Designing a minibinder for the chi subunit of DNA polymerase III

The target was the chi subunit of DNA polymerase III, the enzyme that copies bacterial chromosomes, from an unclassified member of the Comamonadaceae.

Its sequence was: MSTVAFHFNVSDRFDYVGRLARKAQATGTRAVLVADADVLERIDRDLWCASSTDFLPHCWATAATGMQVRSPLVLTSRLEPTLQGIVLVNLSATVPEGYERFDRVIEVVGLEEQERSAARQRWRHYAAAGLPLTRFDAQNRGVSK

The starting binder, a helical protein of 63 residues, was: MKMTKEERRREVRRLLREFKRLLREGADREELADVLFDASQLVANDEEIERIVDRMFELFGEQ

The site on the target spanned a helix bearing Arg116, Arg120, Trp123 and Arg124, strands bearing Phe8, Arg135 and Asp137, and neighboring loops. The binder faced it with its second and third helices and the loop between them. All structures and binding outcomes here were computed, and none was measured. Each round was compared with the baseline, the best design up to that point.

We began with binder Asp34 to Pro, in the second helix. The aspartate had formed salt bridges with target Arg120 and Arg124. The substitution was disfavored by the calculation. Proline only grazed those arginines, and probably suffered both from its lack of charge and from its poor fit in a helix.

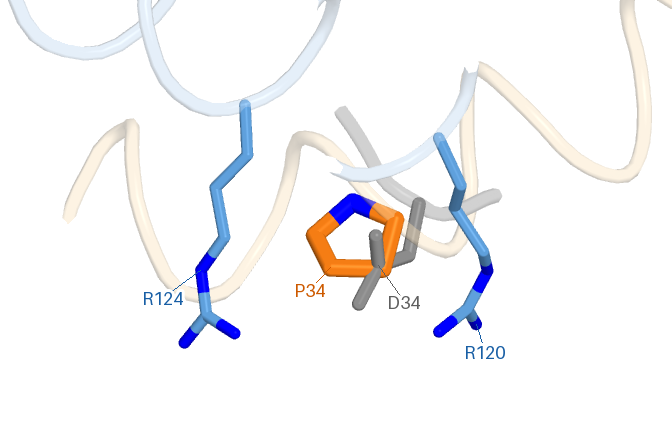
Asp34 to Pro beside target Arg120 and Arg124, with the old side chain gray, the new one orange and target residues blue. Each close-up shows one of several predicted models, with close polar atoms joined by dashes; the discussion ignores those that don't recur across predictions.

Next came Ser40 to Trp, where the serine had rested against target Phe8 and Arg135. The calculation disfavored it. Tryptophan also reached target Phe6 and Trp123, but binder Gln41 and Asn45 lost contacts, suggesting that its bulk displaced its neighbors.

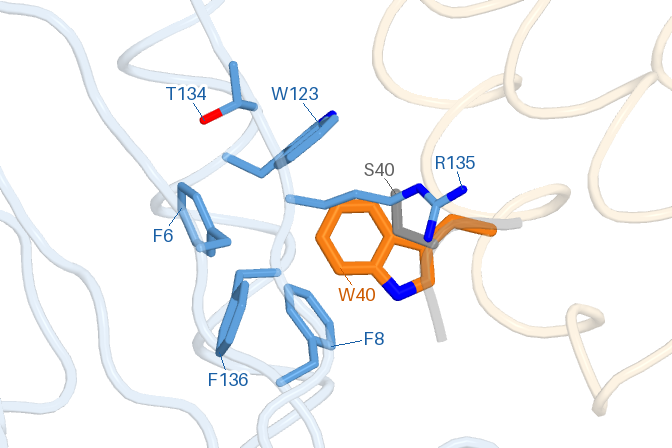
Ser40 to Trp among target Phe6, Phe8, Trp123 and Arg135.

Round three changed Leu16 to Tyr in the binder's first helix, where leucine had made no lasting contact with the target. This was favored by the calculation and became the baseline. Tyrosine made no lasting contact either, so the interface did not explain the gain.

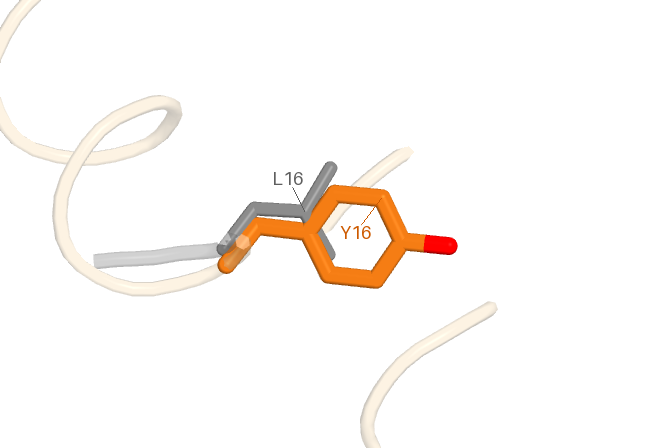
Leu16 to Tyr, with no target residue near enough to draw.

We then took Ala33 to Arg, at a second-helix position with a backbone hydrogen bond to target Trp123. The calculation strongly disfavored it. The binder adopted a different pose, with the arginine meeting target Asp44 and Trp48. There was probably no room for so long a side chain at the original site.

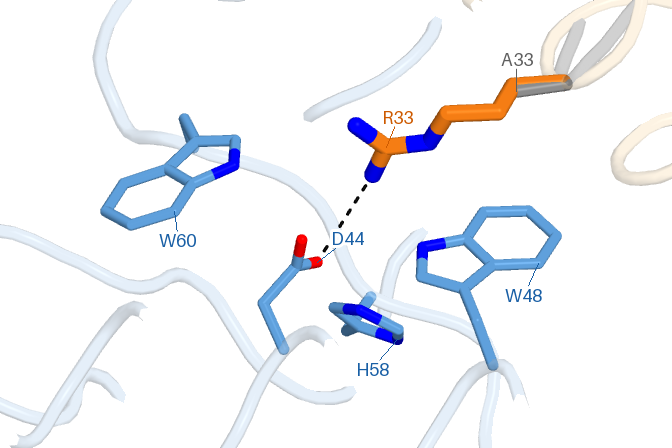
Ala33 to Arg near target Asp44 and Trp48, with the old binder overlaid on the variant's pose.

Round five paired Gln41 to Phe with Phe57 to Ser. Gln41 had touched target Phe8, while Phe57, in the third helix, had lain against target Trp123, Leu133, Thr134 and Arg135. The calculation was indifferent, and the baseline stayed. Phe41 added target Val109 and Arg116, whereas Ser57 only brushed Arg135. Both substitutions might have been neutral, or they might have canceled.

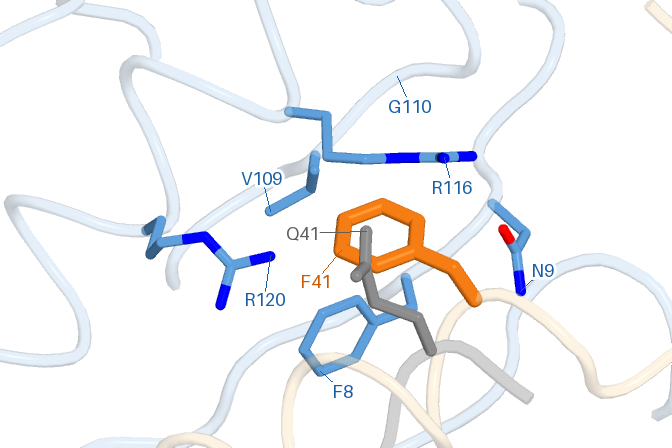
Gln41 to Phe near target Phe8, Val109 and Arg116.

Another pair followed, Asp34 to Glu and Gln41 to Glu. The old residues had engaged target Arg120 and Arg124, and target Phe8, respectively. Together they were disfavored by the calculation. The binder moved, placing Glu34 against target Met67 and Glu41 in a salt bridge with target Arg70. Keeping an acid at position 34 had not preserved the pose, though neither substitution could be blamed alone.

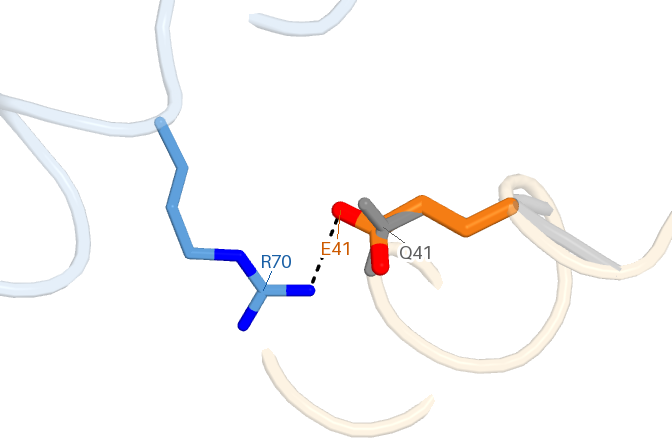
Gln41 to Glu near target Arg70, with the old binder overlaid on the variant's pose.

Round seven combined Phe37 to Leu with Val53 to Glu. Phe37 had nestled among target Phe8, Ala119, Arg120 and Trp123, and Val53 had leaned on target Arg135. The calculation strongly disfavored the pair and found no reliable binding arrangement. Leucine may have underfilled the aromatic pocket, glutamate may have spoiled a nonpolar contact, or both.

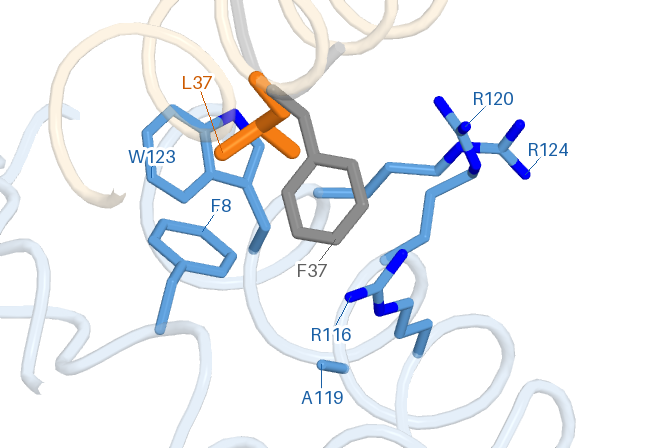
Phe37 to Leu, overlaid on the earlier pose among target Phe8, Ala119, Arg120 and Trp123.

Phe57 to Ser was then tried alone, removing the ring that lay against target Trp123 and the Leu133 to Arg135 strand. The calculation favored it, and it joined Tyr16 in the baseline. Serine touched only Arg135, but binder Arg29 gained target Gly130 and the backbone of Leu131, and binder Ala33 settled against Trp123. The smaller residue seemed to let the second helix seat better. By inference, Phe41 had offset this benefit in round five.

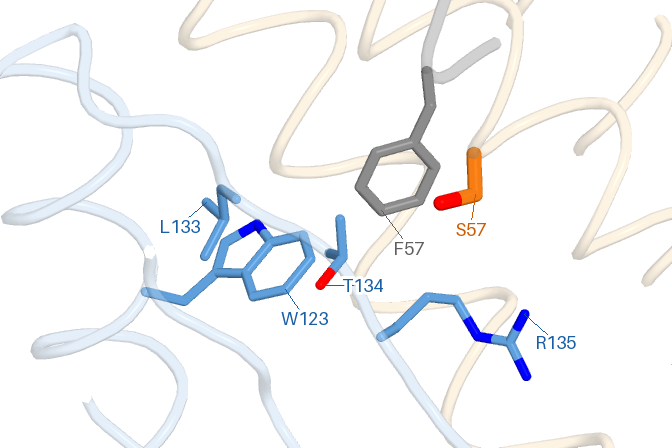
Phe57 to Ser beside target Trp123, Leu133, Thr134 and Arg135.

Round nine made Asp38 to Val and Gln41 to Tyr. Asp38 had formed a salt bridge with target Arg120, and Gln41 had contacted target Phe8 and Arg116. This combination was heavily disfavored by the calculation. Valine hardly reached Arg120, and tyrosine kept only Arg116. Either the lost charge pairing or the lost Phe8 contact could have contributed.

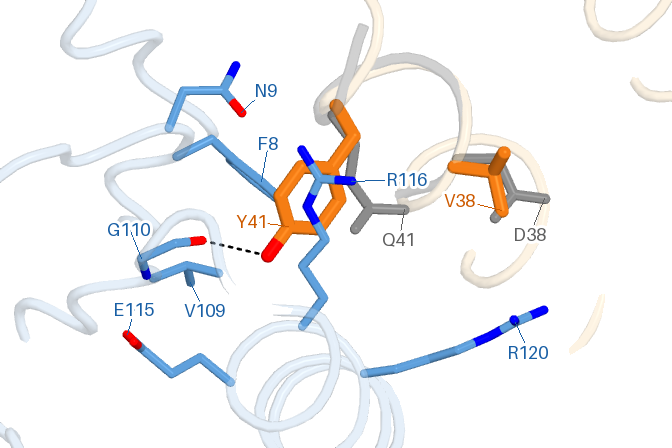
Gln41 to Tyr and Asp38 to Val near target Phe8, Arg116 and Arg120.

Next were Ala33 to Gly and, in the binder's loop, Ala44 to His. Ala33 had pressed against target Trp123, and the alanines had made backbone hydrogen bonds to Trp123 and target Asp137, respectively. The calculation favored the pair, and both were carried forward. Those bonds survived, while histidine touched target Asn9 and hydrogen-bonded to target Gln139. Binder Gln41 and Asn45 gained backbone hydrogen bonds to Asn9 and Asp137. The fit seemed closer, but this round could not divide the credit.

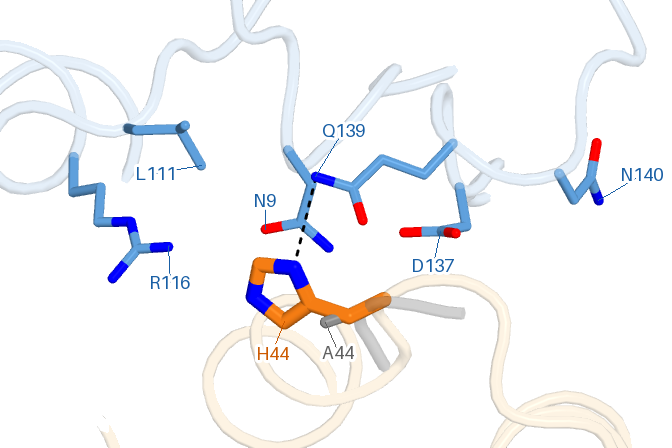
Ala44 to His near target Asn9, Asp137 and Gln139.

We turned to Arg29 to Phe, in the second helix. The arginine had touched target Gly130 and hydrogen-bonded to the backbone of target Ala127 and Leu131. The calculation strongly disfavored the substitution. Phenylalanine merely rested on Ala127. Backbone carbonyls at a helix end welcome hydrogen bond donors, which this ring could not supply, and that likely explained the loss.

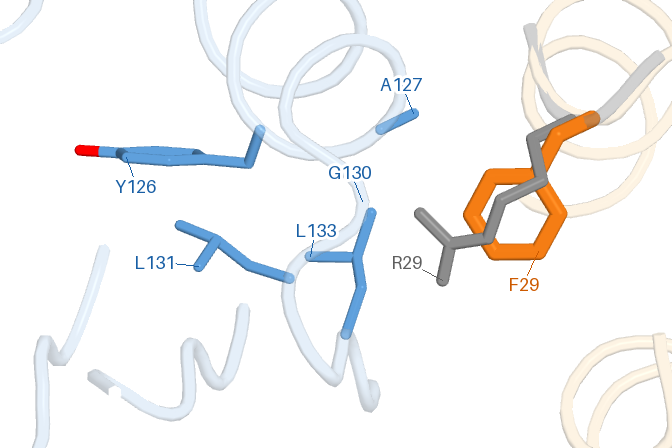
Arg29 to Phe near target Ala127, Gly130 and Leu131.

Round twelve took Ser57 to Phe, where serine had touched target Arg135. The reversal was disfavored by the calculation. The ring regained target Trp123 and Thr134, but binder Phe60 lost target Leu133. As round eight had suggested, bulk here seemed to compromise the fit elsewhere.

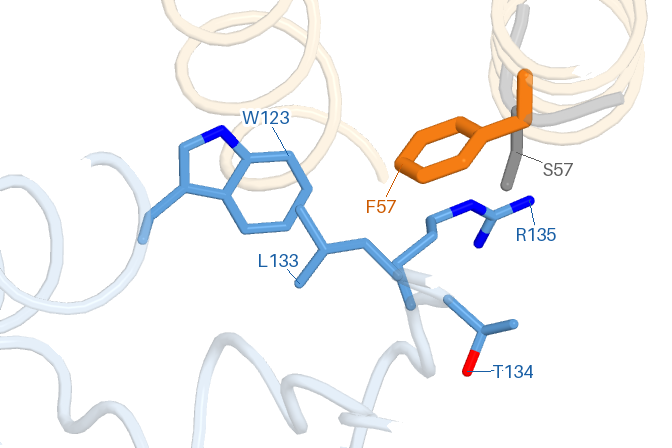
Ser57 to Phe beside target Trp123, Thr134 and Arg135.

Then came Glu30 to Ser, at a second-helix position that had rested against target Arg124. The calculation showed no clear preference, so glutamate stayed. Serine made no persistent contact, suggesting that this position contributed little.

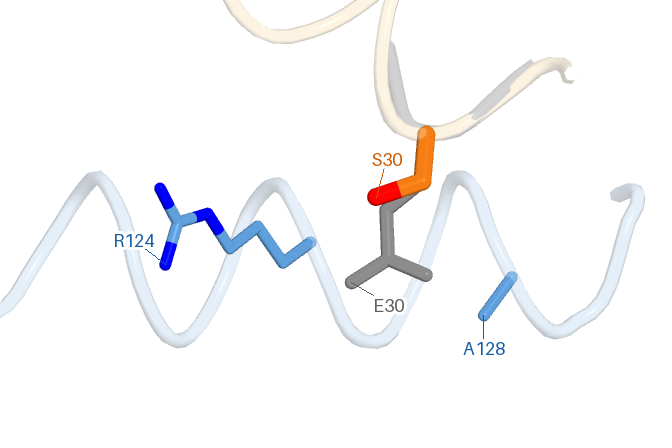
Glu30 to Ser near target Arg124 and Ala128.

Leu36 to Tyr replaced a binder residue lying against target Trp123. It was neither favored nor disfavored, and leucine remained. Tyrosine kept Trp123, reached target Arg135 and hydrogen-bonded to the backbone of target Leu133, while binder Ser57 lost Arg135. The extra contacts brought no predicted gain.

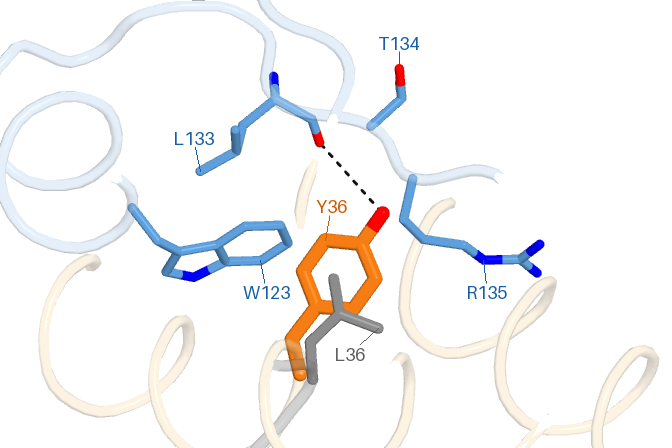
Leu36 to Tyr beside target Trp123, Leu133 and Arg135.

Round fifteen changed His44 to Leu, where histidine had engaged target Asn9, Asp137 and Gln139. The calculation rated the two about equally, and histidine was retained. Leucine kept the Asn9 contact and the backbone bond to Asp137, so the lost hydrogen bond to Gln139 appeared dispensable.

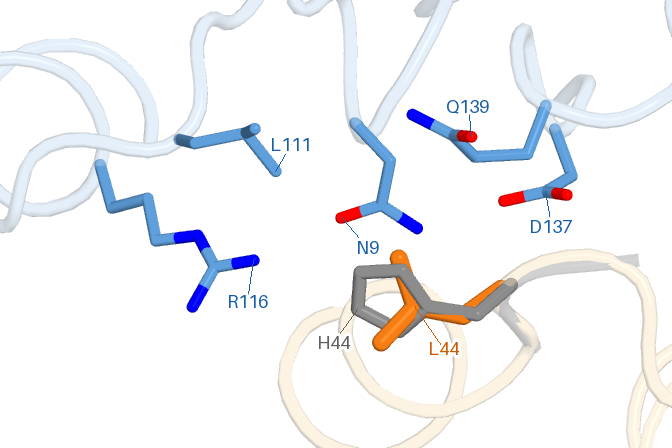
His44 to Leu near target Asn9, Asp137 and Gln139.

We revisited the serine against target Phe8 and Arg135 with Ser40 to Arg. This was strongly disfavored by the calculation, and no dependable pose emerged. Like tryptophan, arginine was probably too large, and it would also have brought positive charge next to Arg135.

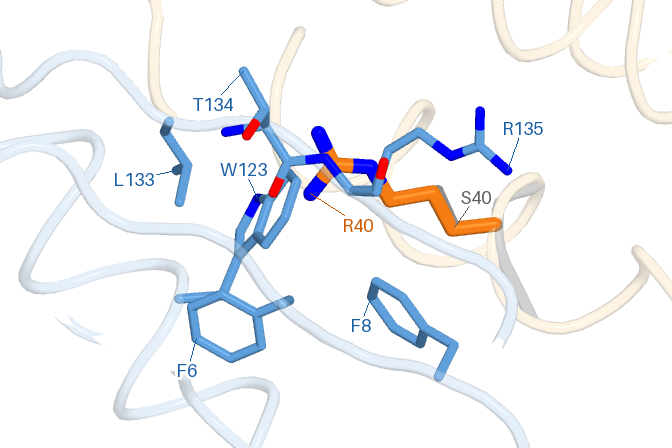
Ser40 to Arg, overlaid on the earlier pose near target Phe8, Trp123 and Arg135.

Round seventeen tried Gly33 to Ala, where glycine had made a backbone hydrogen bond to target Trp123. The calculation disfavored it. Alanine kept that bond and added side-chain contact, but binder Arg29 lost target Gly130 and binder Ser40 lost target Arg135. This isolated a benefit of glycine, and suggested that even a methyl group hindered close approach.

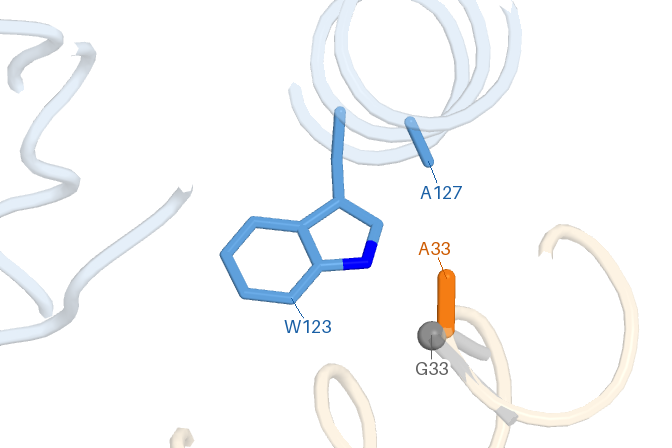
Gly33 to Ala beside target Trp123 and Ala127.

Val53 to Gln altered the third-helix residue leaning on target Arg135. It was strongly disfavored by the calculation. Glutamine kept that contact and added a hydrogen bond, yet binder Val43 and Asn45 lost contacts with target Asp137, and His44 lost target Asn9. A longer, polar side chain may have shifted the loop, which would also fit the earlier pair containing Glu53.

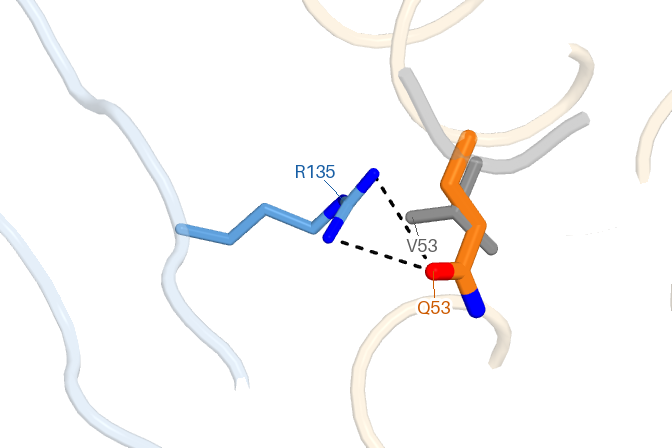
Val53 to Gln beside target Arg135.

Round nineteen made Asp38 to Phe, where aspartate had paired with target Arg120. The calculation disfavored the substitution. The ring lay against the arginine, but apparently could not make up for the salt bridge, which the variant containing Val38 had also lacked.

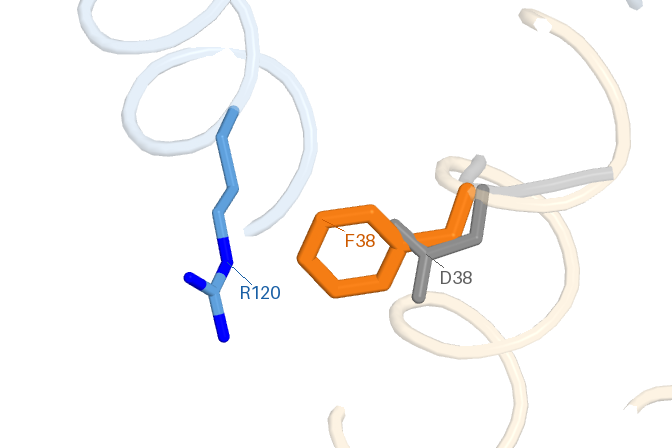
Asp38 to Phe beside target Arg120.

The best design overall was the one from round ten, carrying Leu16 to Tyr, Ala33 to Gly, Ala44 to His and Phe57 to Ser. The calculation strongly favored it over the start and predicted its interface with confidence.

Its sequence was: MKMTKEERRREVRRLYREFKRLLREGADREELGDVLFDASQLVHNDEEIERIVDRMSELFGEQ

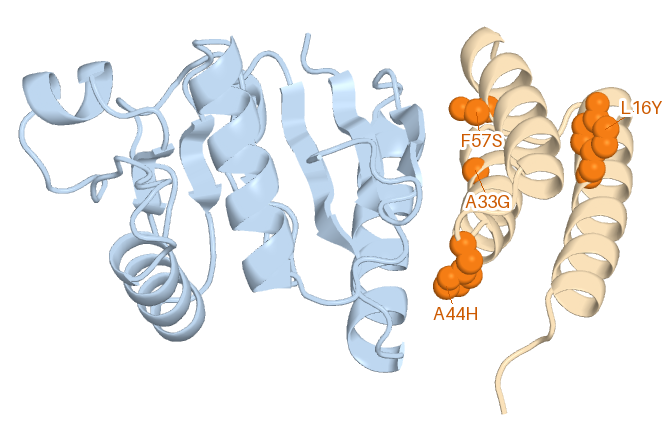
The final complex, with the target pale blue, the binder pale orange and side chains that differ from the start as orange spheres.

What, then, did this target want? The predictions favored binder Arg29 donating hydrogen bonds to the target backbone, and Asp34 and Asp38 meeting the arginines of the target helix. Binder Phe37 filled the pocket by target Phe8 and Trp123, with Gln41 alongside, although neither was changed alone. Around target Arg135, the compact, nonpolar Val53 was favored, flanked by untested salt bridges from binder Glu50 and Asp54. Binder positions 30, 36 and 44 tolerated the alternatives tried, and Tyr16 helped for reasons the contacts did not reveal.

The predictions also favored small side chains where the binder came close: glycine at 33 and serine at 40 and 57. They argued against bulk at those positions, proline at 34, a long polar residue at 53, and trading the charges at 29 or 38 for an aromatic ring, even when the new side chain made contacts of its own.